How do you grip a surface where a few greasy side chains sit among many carboxylates? A binder has to cover the nonpolar patches without stripping water from charges that it leaves unpaired. That was the problem posed by this site, made of strands and adjoining loops, on aq_1176, an uncharacterized protein from Aquifex aeolicus.

The target sequence: MATKAIPKEQWEKYFDNLSKNLPAVEVQLEVVDKEIGDQVEVEYSPLLGLSYDPKDDVFEIQFRETHDHLIYHPKEIYVEEEDGKITTIEVVDKEGTRYILRIKPAIPLPE

The starting binder, a 125-residue nanobody: QVQLQESGGGLVQAGGSLRLSCTTSGFTFSDYILSWFRQAPGEEREFVGAIDWSGGFTYYADSVKGRFTISRDNAKNTFYLQMNSLKTEDTAVYYCAASKGDIGAAFRPGRIDYWGQGTQVTVSS

In silico complex, binder last:
């Protein structure tokens, strides 16, 4: 198991490539913030895509075609790898809120 | 025009229950994360809880976790705060709030797109 910080200049391409051939997977969202503590979604939800838009400085999590979760001004993104596949993605925004996506089953690294 | 209107506030004894409602209009209800905040006199607005656009994710401040439940009814453009086991420290003006697509905004008053007018909840001992 290895945790890897993705450089910001690579985010757009990294997540576009990751989403291009995304297999059928589900994610569990955990949100950690000093005001609300640790909030873990009980169930896994189908992941449709992940993207970073450098123009608006926003990380987008697509759970359904018409609904997105947006994370504005992400500061750091970490990817946790196991056996050459991604198991977890963590996004930290500029205010220190941590968004942890646990992915089941694990997905291939982007090419 | 966007409107959020709270109702259901009032006076209740400690250990009791209240249900707040927030009726909304003027925006596509299913596109918004909906939040409850509260404010006691002389304090800043405090996050209480939030519910995502689908109802699949709910978030609660530690001080209310296990006692309060948020739900939404997309057919009525209404969301609710069920408050159980009320304590005197729950006394505050409760505000409903809406933010579009930004989970981080749901916790922070300064990033909310729309606010309700507030409803008073008073918990007596």
């Amino acid at each position: 198991m290895a945790t890897k910080a993705i450089p910001k200049e690579q985010w757009e391409k990294y997540f576009d490539n990751l989403s291009k051939n995304l297999p059928a997977v589900e994610v569990q969202l955990e949100v950690v913030d000093k005001e609300i503590g640790d909030q873990v979604e009980v169930e896994y939800s189908p992941l449709l895509g992940l993207s970073y838009d450098p123009k608006d400085d926003v990380f987008e999590i697509q759970f359904r075609e018409t609904h997105d979760h947006l994370i504005y001004h992400p500061k750091e993104i970490y990817v946790e790898e196991e056996d050459g596949k991604i198991t977890t993605i963590e996004v930290v925004d500029k205010e220190g809120t941590r968004y942890i996506l646990r992915i089941k089953p694990a997905i291939p690294l982007p090419e | 025009q966007v409107q959020l209107q709270e109702s259901g506030g009032g006076l209740v004894q400690a250990g009791g229950s209240l249900r707040l409602s927030c009726t909304t209009s003027g925006f596509t209800f299913s596109d918004y994360i909906l939040s409850w905040f509260r404010q006691a006199p002389g304090e800043e607005r405090e996050f209480v809880g939030a519910i995502d656009w689908s109802g699949g994710f709910t978030y609660y401040a530690d001080s209310v976790k296990g006692r309060f439940t948020i739900s939404r009814d997309n057919a009525k453009n209404t969301f609710y705060l069920q408050m159980n086991s009320l304590k005197t420290e729950d006394t505050a003006v409760y505000y409903c709030a809406a933010s579009k697509g930004d989970i981080g905004a749901a916790f922070r008053p300064g990033r909310i797109d729309y606010w309700g007018q507030g409803t008073q909840v008073t918990v007596s001992s």

Nothing here was measured: the structures were predicted, and each outcome came from comparing computed interfaces. A script chose the mutations and applied them to the best nanobody so far, the incumbent. Numbering is sequential along each chain and follows no antibody scheme.

## Design 1: Arg108Asn

Given Arg108Asn, the model expected diminished binding. In the starting nanobody, this CDR3 arginine formed salt bridges with the target's Asp33 and Glu95, lay against that glutamate and hydrogen-bonded to target Thr97. Asparagine is short and neutral, so it probably could not span the two acids, although the variant's placement was too uncertain to check.

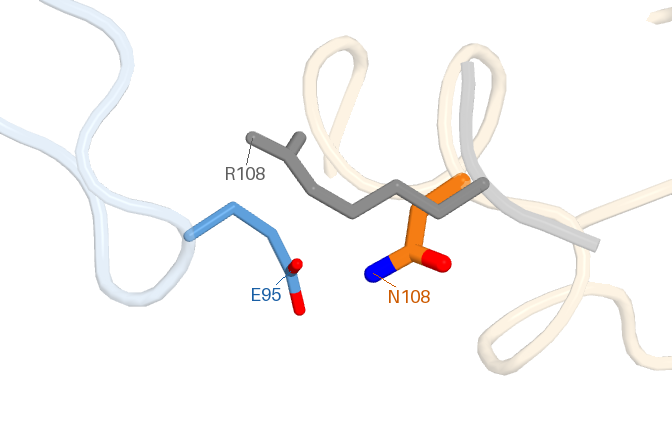
Arg108Asn near target Glu95, with the old binder laid onto the new pose, the old side chain gray, the new one orange and the target blue. The close-ups each come from a single predicted structure, whose polar contacts are dashed; the description keeps to bonds found in a majority of the models.

## Design 2: Arg111Phe

Against the incumbent, the Arg111Phe variant lost on predicted affinity. Arg111, also in CDR3, had made another salt bridge to target Glu95. No dependable pose emerged, but a bulky, nonpolar ring was plausibly a poor neighbour for that carboxylate.

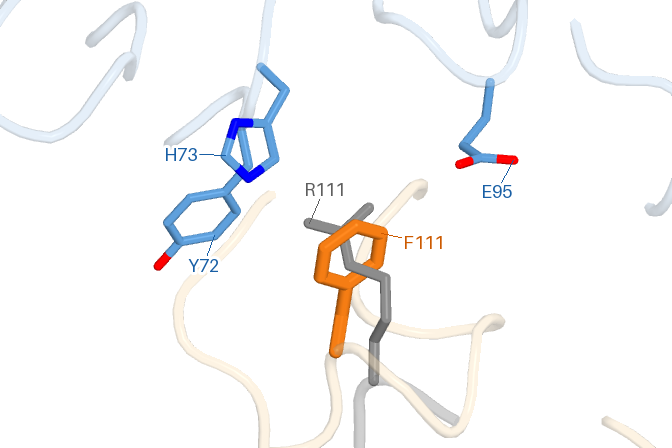
Arg111Phe with target Tyr72, His73 and Glu95.

## Design 3: Gly101Val and Arg108Tyr

Gly101Val with Arg108Tyr appeared to impair modelled binding. The nanobody's Gly101 had shared a backbone-to-backbone hydrogen bond with target Leu70, whose fate was unclear in the uncertain new structure. Tyrosine could not replace the salt bridges of binder Arg108, a likely cost, though this pair did not separate the two effects.

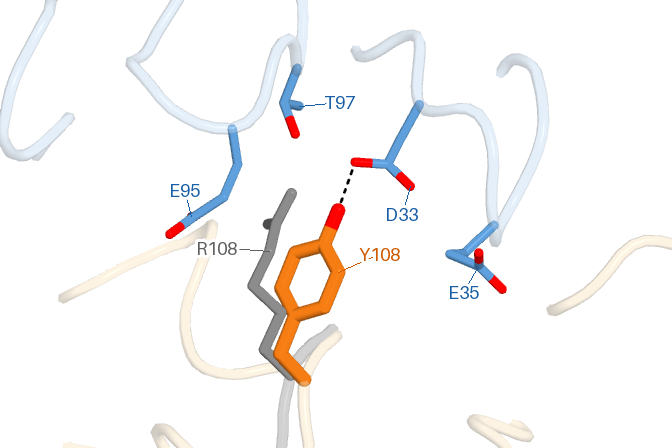
Arg108Tyr with target Asp33, Glu35, Glu95 and Thr97.

## Design 4: Phe107Ile and Arg111Lys

For predicted binding, Phe107Ile with Arg111Lys was harmful. Phe107 in CDR3 had rested on the target's Val31, Asp33 and Ile36. Both swaps look conservative, yet isoleucine lacks the ring's flat face, and lysine offers target Glu95 a different hydrogen-bonding geometry. Either could have mattered, and the model gave no trustworthy new contacts.

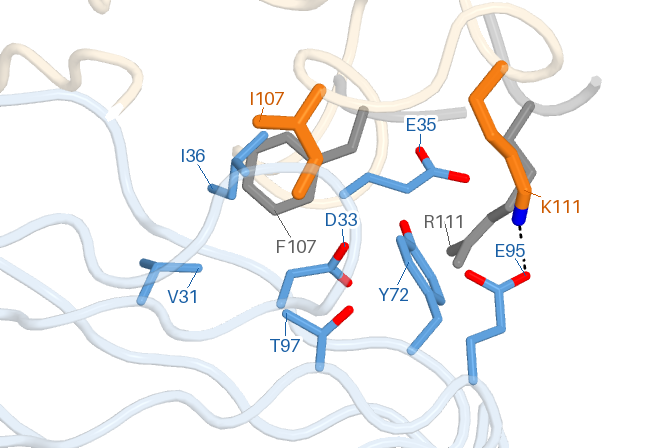
Phe107Ile and Arg111Lys with target residues including Val31, Asp33, Ile36 and Glu95.

## Design 5: Ser30Gln and Gly101Ser

Computed affinity after Ser30Gln and Gly101Ser stood slightly below that of the incumbent. Both original residues had made backbone hydrogen bonds, Ser30 of CDR1 to target His67 and Gly101 of CDR3 to target Leu70. Such bonds can survive a side-chain swap, but without a reliable pose the small loss went unexplained.

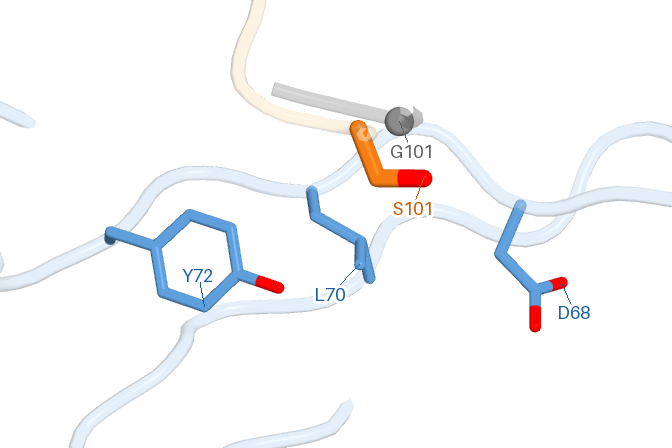
Gly101Ser with target Asp68, Leu70 and Tyr72.

## Design 6: Trp53Lys and Gly56Arg

With Trp53Lys and Gly56Arg, the modelled interaction was reinforced, and this design became the incumbent. Trp53 in CDR2 had covered the target's His67, Asp68 and His69, whereas the lysine only grazed target Tyr72. Binder Gly56 had scarcely reached target Glu41, while the arginine lay against target His67 and hydrogen-bonded to it.

The pose also shifted. Binder Phe57 traded the target's Leu29 and Glu41 for Val42 and His67, binder Tyr59 stopped packing against target Gln39, and binder Asp102 came near the like-charged target Glu95. Extra positive charge may have suited this acidic surface, but neither mutation could be credited alone.

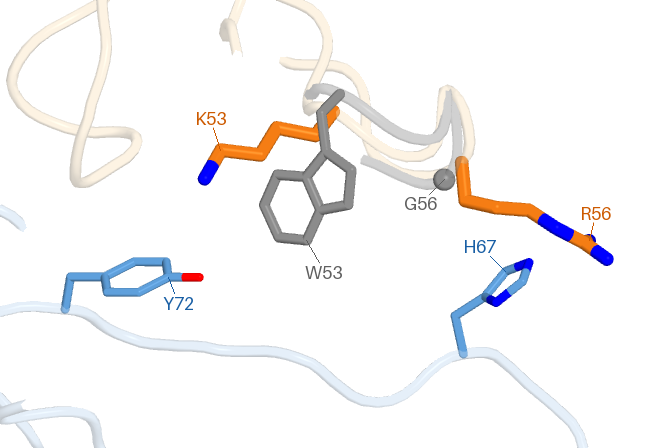
Trp53Lys and Gly56Arg with target His67 and Tyr72, the old binder overlaid on the new pose.

## Design 7: Phe57Met and Arg111Ala

Given Phe57Met and Arg111Ala, the model expected greatly diminished binding. Binder Phe57 had pressed against the target's Val42, His67 and His69, while binder Arg111 had paired with target Glu95, close to the positive target Lys94. The variant could not be placed with confidence. Disturbing CDR2 and CDR3 together may have compounded the damage.

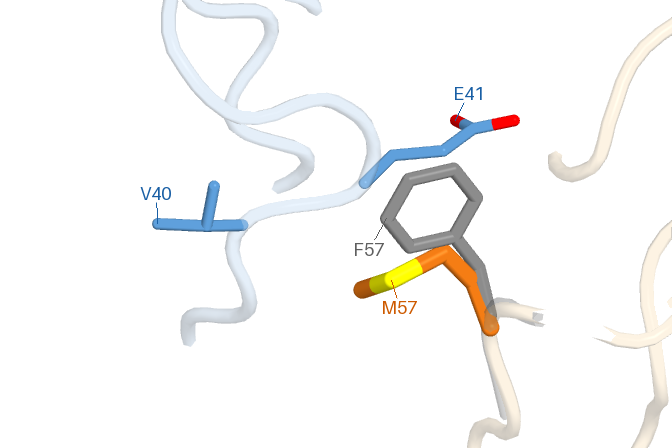
Phe57Met with target Val40 and Glu41, the old binder overlaid on the new pose.

## Design 8: Arg56Thr and Ile103Val

The Arg56Thr and Ile103Val variant tied with the incumbent on predicted affinity and was not kept. Threonine preserved the hydrogen bond and packing with target His67 and added contact with target Thr66, suggesting that a positive charge was dispensable there. Binder Ile103 had leaned on target Tyr99, which the shorter valine only brushed.

Elsewhere, binder Phe57 picked up the target's Glu41 and Phe63, and binder Thr58 gained a backbone hydrogen bond to that glutamate, but binder Tyr59 lost target Ile36. Gains and losses may have cancelled.

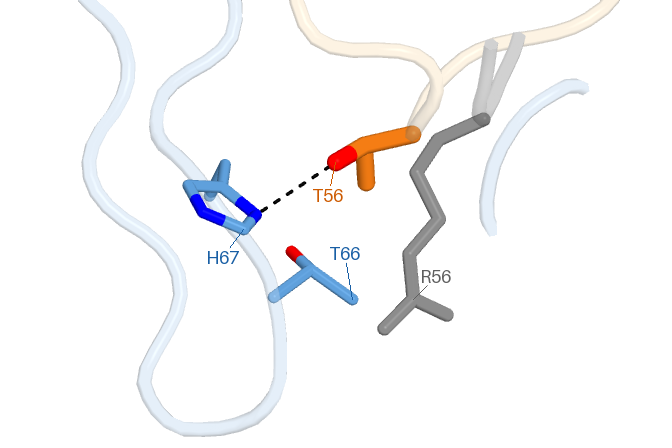
Arg56Thr with target Thr66 and His67.

## Design 9: Lys53Arg and Phe57Met

Lys53Arg with Phe57Met appeared to weaken binding in the model, which left the new contacts uncertain. The first swap kept the charge at a position only just touching target Tyr72. The second replaced a well-packed ring with a flexible chain, making it the likelier culprit, although it was never tested alone.

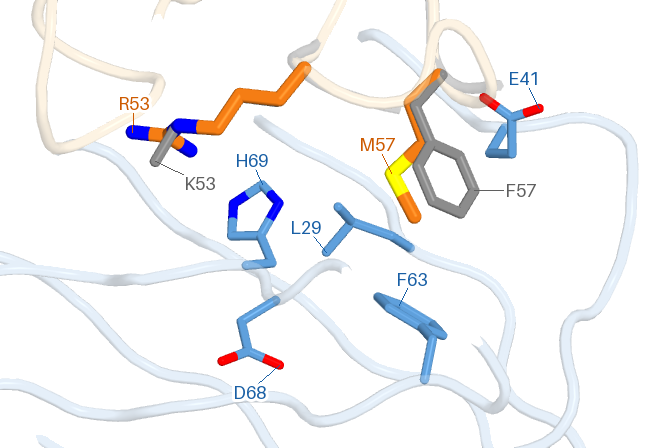
Lys53Arg and Phe57Met with target Leu29, Glu41, Phe63, Asp68 and His69, the old binder overlaid on the new pose.

## Design 10: Asp52Ser and Gly110Asn

Asp52Ser with Gly110Asn was predicted to be harmful to binding. Neither nanobody position had a consistent target contact beforehand, and the variant had no convincing pose, so the contacts did not explain this result.

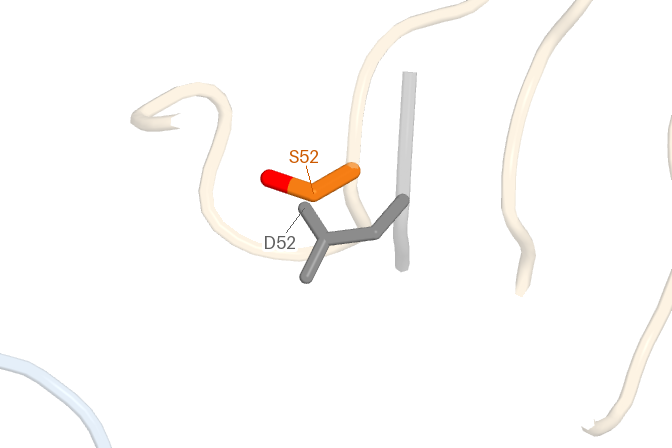
Asp52Ser, with no target residue near enough to draw.

## Design 11: Arg108Tyr

Predicted affinity after Arg108Tyr stood far below that of the incumbent. The arginine had held a salt bridge to target Asp33 and a hydrogen bond to the backbone of target Glu95. The tyrosine's position was unresolved, but with both a small and a large neutral replacement now failing alone, the arginine's charge and hydrogen-bond donors seemed the important features.

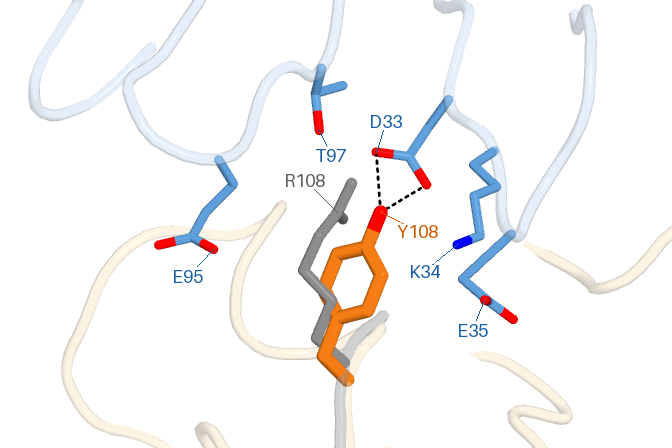
Arg108Tyr with target Asp33, Lys34, Glu35, Glu95 and Thr97.

## Design 12: Thr58Arg and Tyr59Gln

Due to Thr58Arg and Tyr59Gln, the computed interaction was severely undermined. In CDR2, Thr58 had made a backbone hydrogen bond to target Gln39, and Tyr59 had lain across the target's Val31, Ile36 and Glu41. No firm pose resulted. Uncovering that partly nonpolar patch was one possible cause, and the arginine's bulk another.

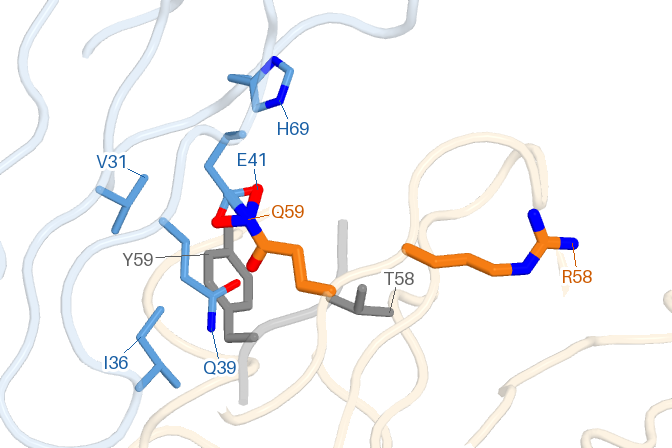
Thr58Arg and Tyr59Gln with target Val31, Ile36, Gln39, Glu41 and His69.

## Design 13: Arg111Tyr

Given Arg111Tyr, the model expected weaker binding. The mutation removed the salt bridge to target Glu95, and what replaced it could not be read reliably. As with phenylalanine earlier, a large ring seemed ill suited to the charged target loop carrying Lys94 and Glu95, even with a hydroxyl added.

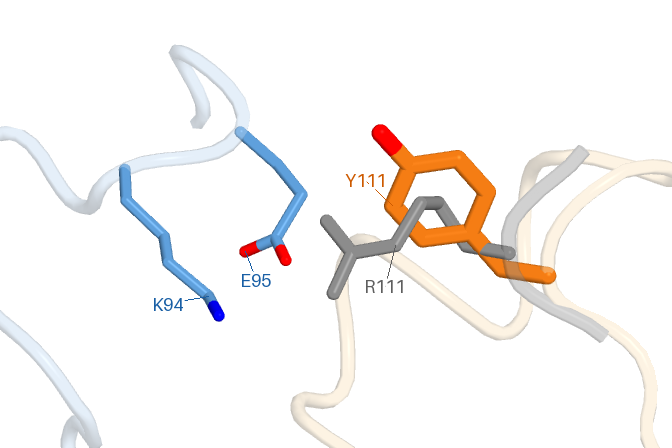
Arg111Tyr with target Lys94 and Glu95.

## Design 14: Tyr59Gln

Against the incumbent, the Tyr59Gln variant lost heavily on predicted affinity. This isolated half of design 12 and showed that it sufficed for a large drop. The new geometry was doubtful, but flexible, polar glutamine presumably could not cover the target's Val31 and Ile36 as the ring had.

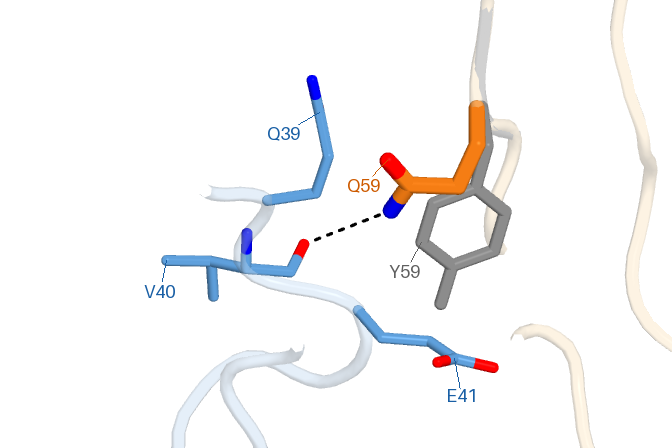
Tyr59Gln with target Gln39, Val40 and Glu41, the old binder overlaid on the new pose.

## Design 15: Ala105Asn and Phe107Gln

Ala105Asn with Phe107Gln appeared to impair modelled binding sharply. In CDR3, Ala105 had sat against target Glu95, and Phe107 against the target's Asp33, Glu35 and Ile36. The model did not settle on a pose. Making both residues polar probably cost close packing, though the blame could not be divided.

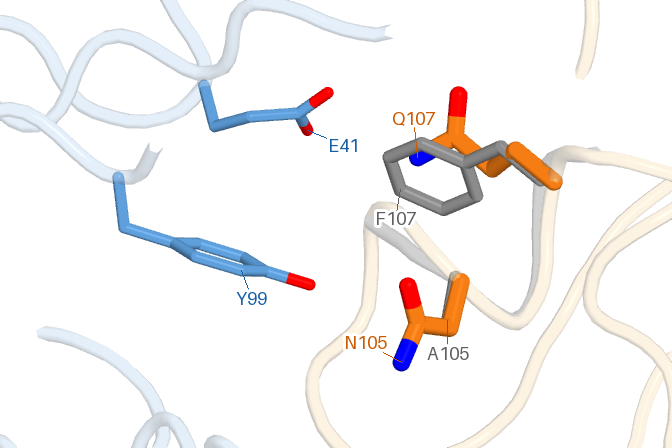
Ala105Asn and Phe107Gln with target Glu41 and Tyr99, the old binder overlaid on the new pose.

## Design 16: Gly110Asp

For predicted binding, Gly110Asp was beneficial, and it was carried forward. Neither the glycine nor the aspartate kept a stable contact with the target, but binder Asp102 gained a salt bridge to target Lys94. The effect was presumably indirect, perhaps a change in the shape that CDR3 preferred. Asparagine here had been part of a losing pair, so merely replacing glycine was not necessarily enough.

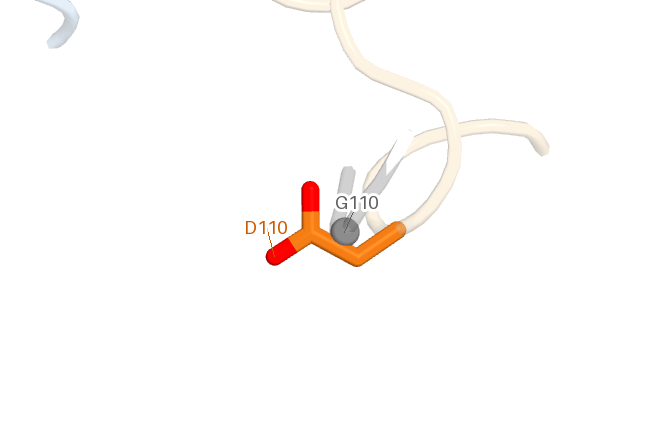
Gly110Asp, with no target residue near enough to draw.

## Design 17: Gly101Asp and Arg111Ser

Computed affinity after Gly101Asp and Arg111Ser stood above that of the incumbent, and both were kept. The new aspartate packed against target Tyr72, which the glycine had hardly touched. Serine only skimmed target Glu95, giving up the salt bridge but also removing a positive charge from beside target Lys94.

That bridge was therefore dispensable in this background. A small polar residue may have fitted where rings did not, but the gain could have come from either mutation.

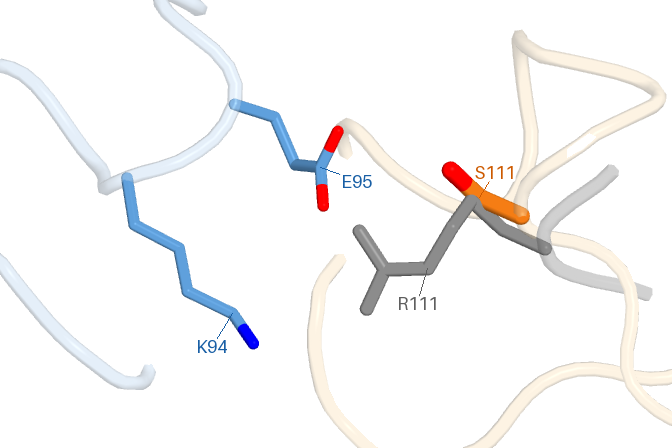
Arg111Ser with target Lys94 and Glu95.

## Design 18: Thr58Arg and Ile103Val

With Thr58Arg and Ile103Val, the predicted interaction was badly undermined. Binder position 58 lost its backbone hydrogen bond to target Gln39, and the arginine made only glancing contact with target Glu41. Valine settled against target His69, where isoleucine had lightly touched the target's His69, Leu70 and Tyr99.

The nanobody shifted, bringing its Asp52, Lys53 and Arg56 onto the target's His69, His67 and Glu65, respectively. Meanwhile its Phe47, Phe57 and Tyr59 came off the target's Glu35, Val42 and Ile36. Since Ile103Val had been part of a tie earlier, suspicion fell on Thr58Arg, though no design isolated it.

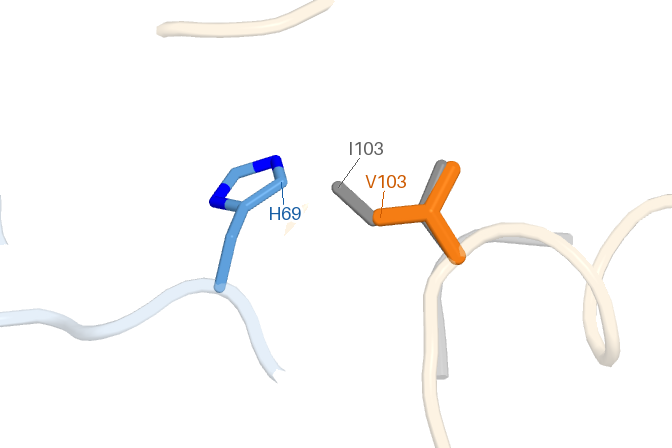
Ile103Val with target His69, the old binder overlaid on the new pose.

## The overall best

Design 17 finished as the incumbent, carrying Trp53Lys, Gly56Arg, Gly101Asp, Gly110Asp and Arg111Ser. Its predicted binding was far better than the starting nanobody's, with moderate confidence in the modelled interface.

Its sequence: QVQLQESGGGLVQAGGSLRLSCTTSGFTFSDYILSWFRQAPGEEREFVGAIDKSGRFTYYADSVKGRFTISRDNAKNTFYLQMNSLKTEDTAVYYCAASKDDIGAAFRPDSIDYWGQGTQVTVSS

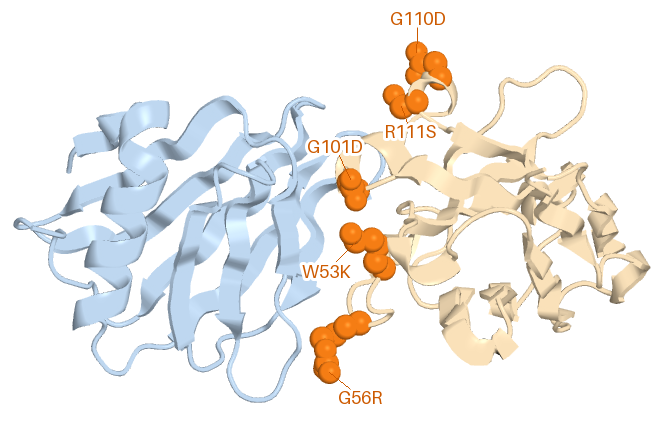
The whole final complex, with the target pale blue, the binder pale orange and the side chains that differ from the start as orange spheres.

## What this target wanted

The predictions favored aromatic cover for the target's nonpolar patches: binder Tyr59 over Val31 and Ile36, binder Phe107 also on Ile36, and binder Phe57 on Val42 and His69. Only the tyrosine was tested alone. The other clear preference was arginine at binder position 108, bridging the target's Asp33 and Glu95. Framework Phe47 added packing on target Ile36, and binder Thr58 and Tyr60 made backbone hydrogen bonds to target Gln39.

Around that core, the model favored polar side chains matched to their local neighbours: arginine or threonine at binder position 56 for target His67, binder Lys53 and Asp101 at target Tyr72, and binder Asp102 opposite target Lys94, apparently helped by binder Asp110. Most of that evidence came from paired mutations, but even this acidic target accepted added acids.

The changes to avoid, by these predictions, were neutralizing binder position 108, putting a ring at 111, removing the ring at 59 and, less certainly, removing those at 57 and 107 or placing arginine at 58.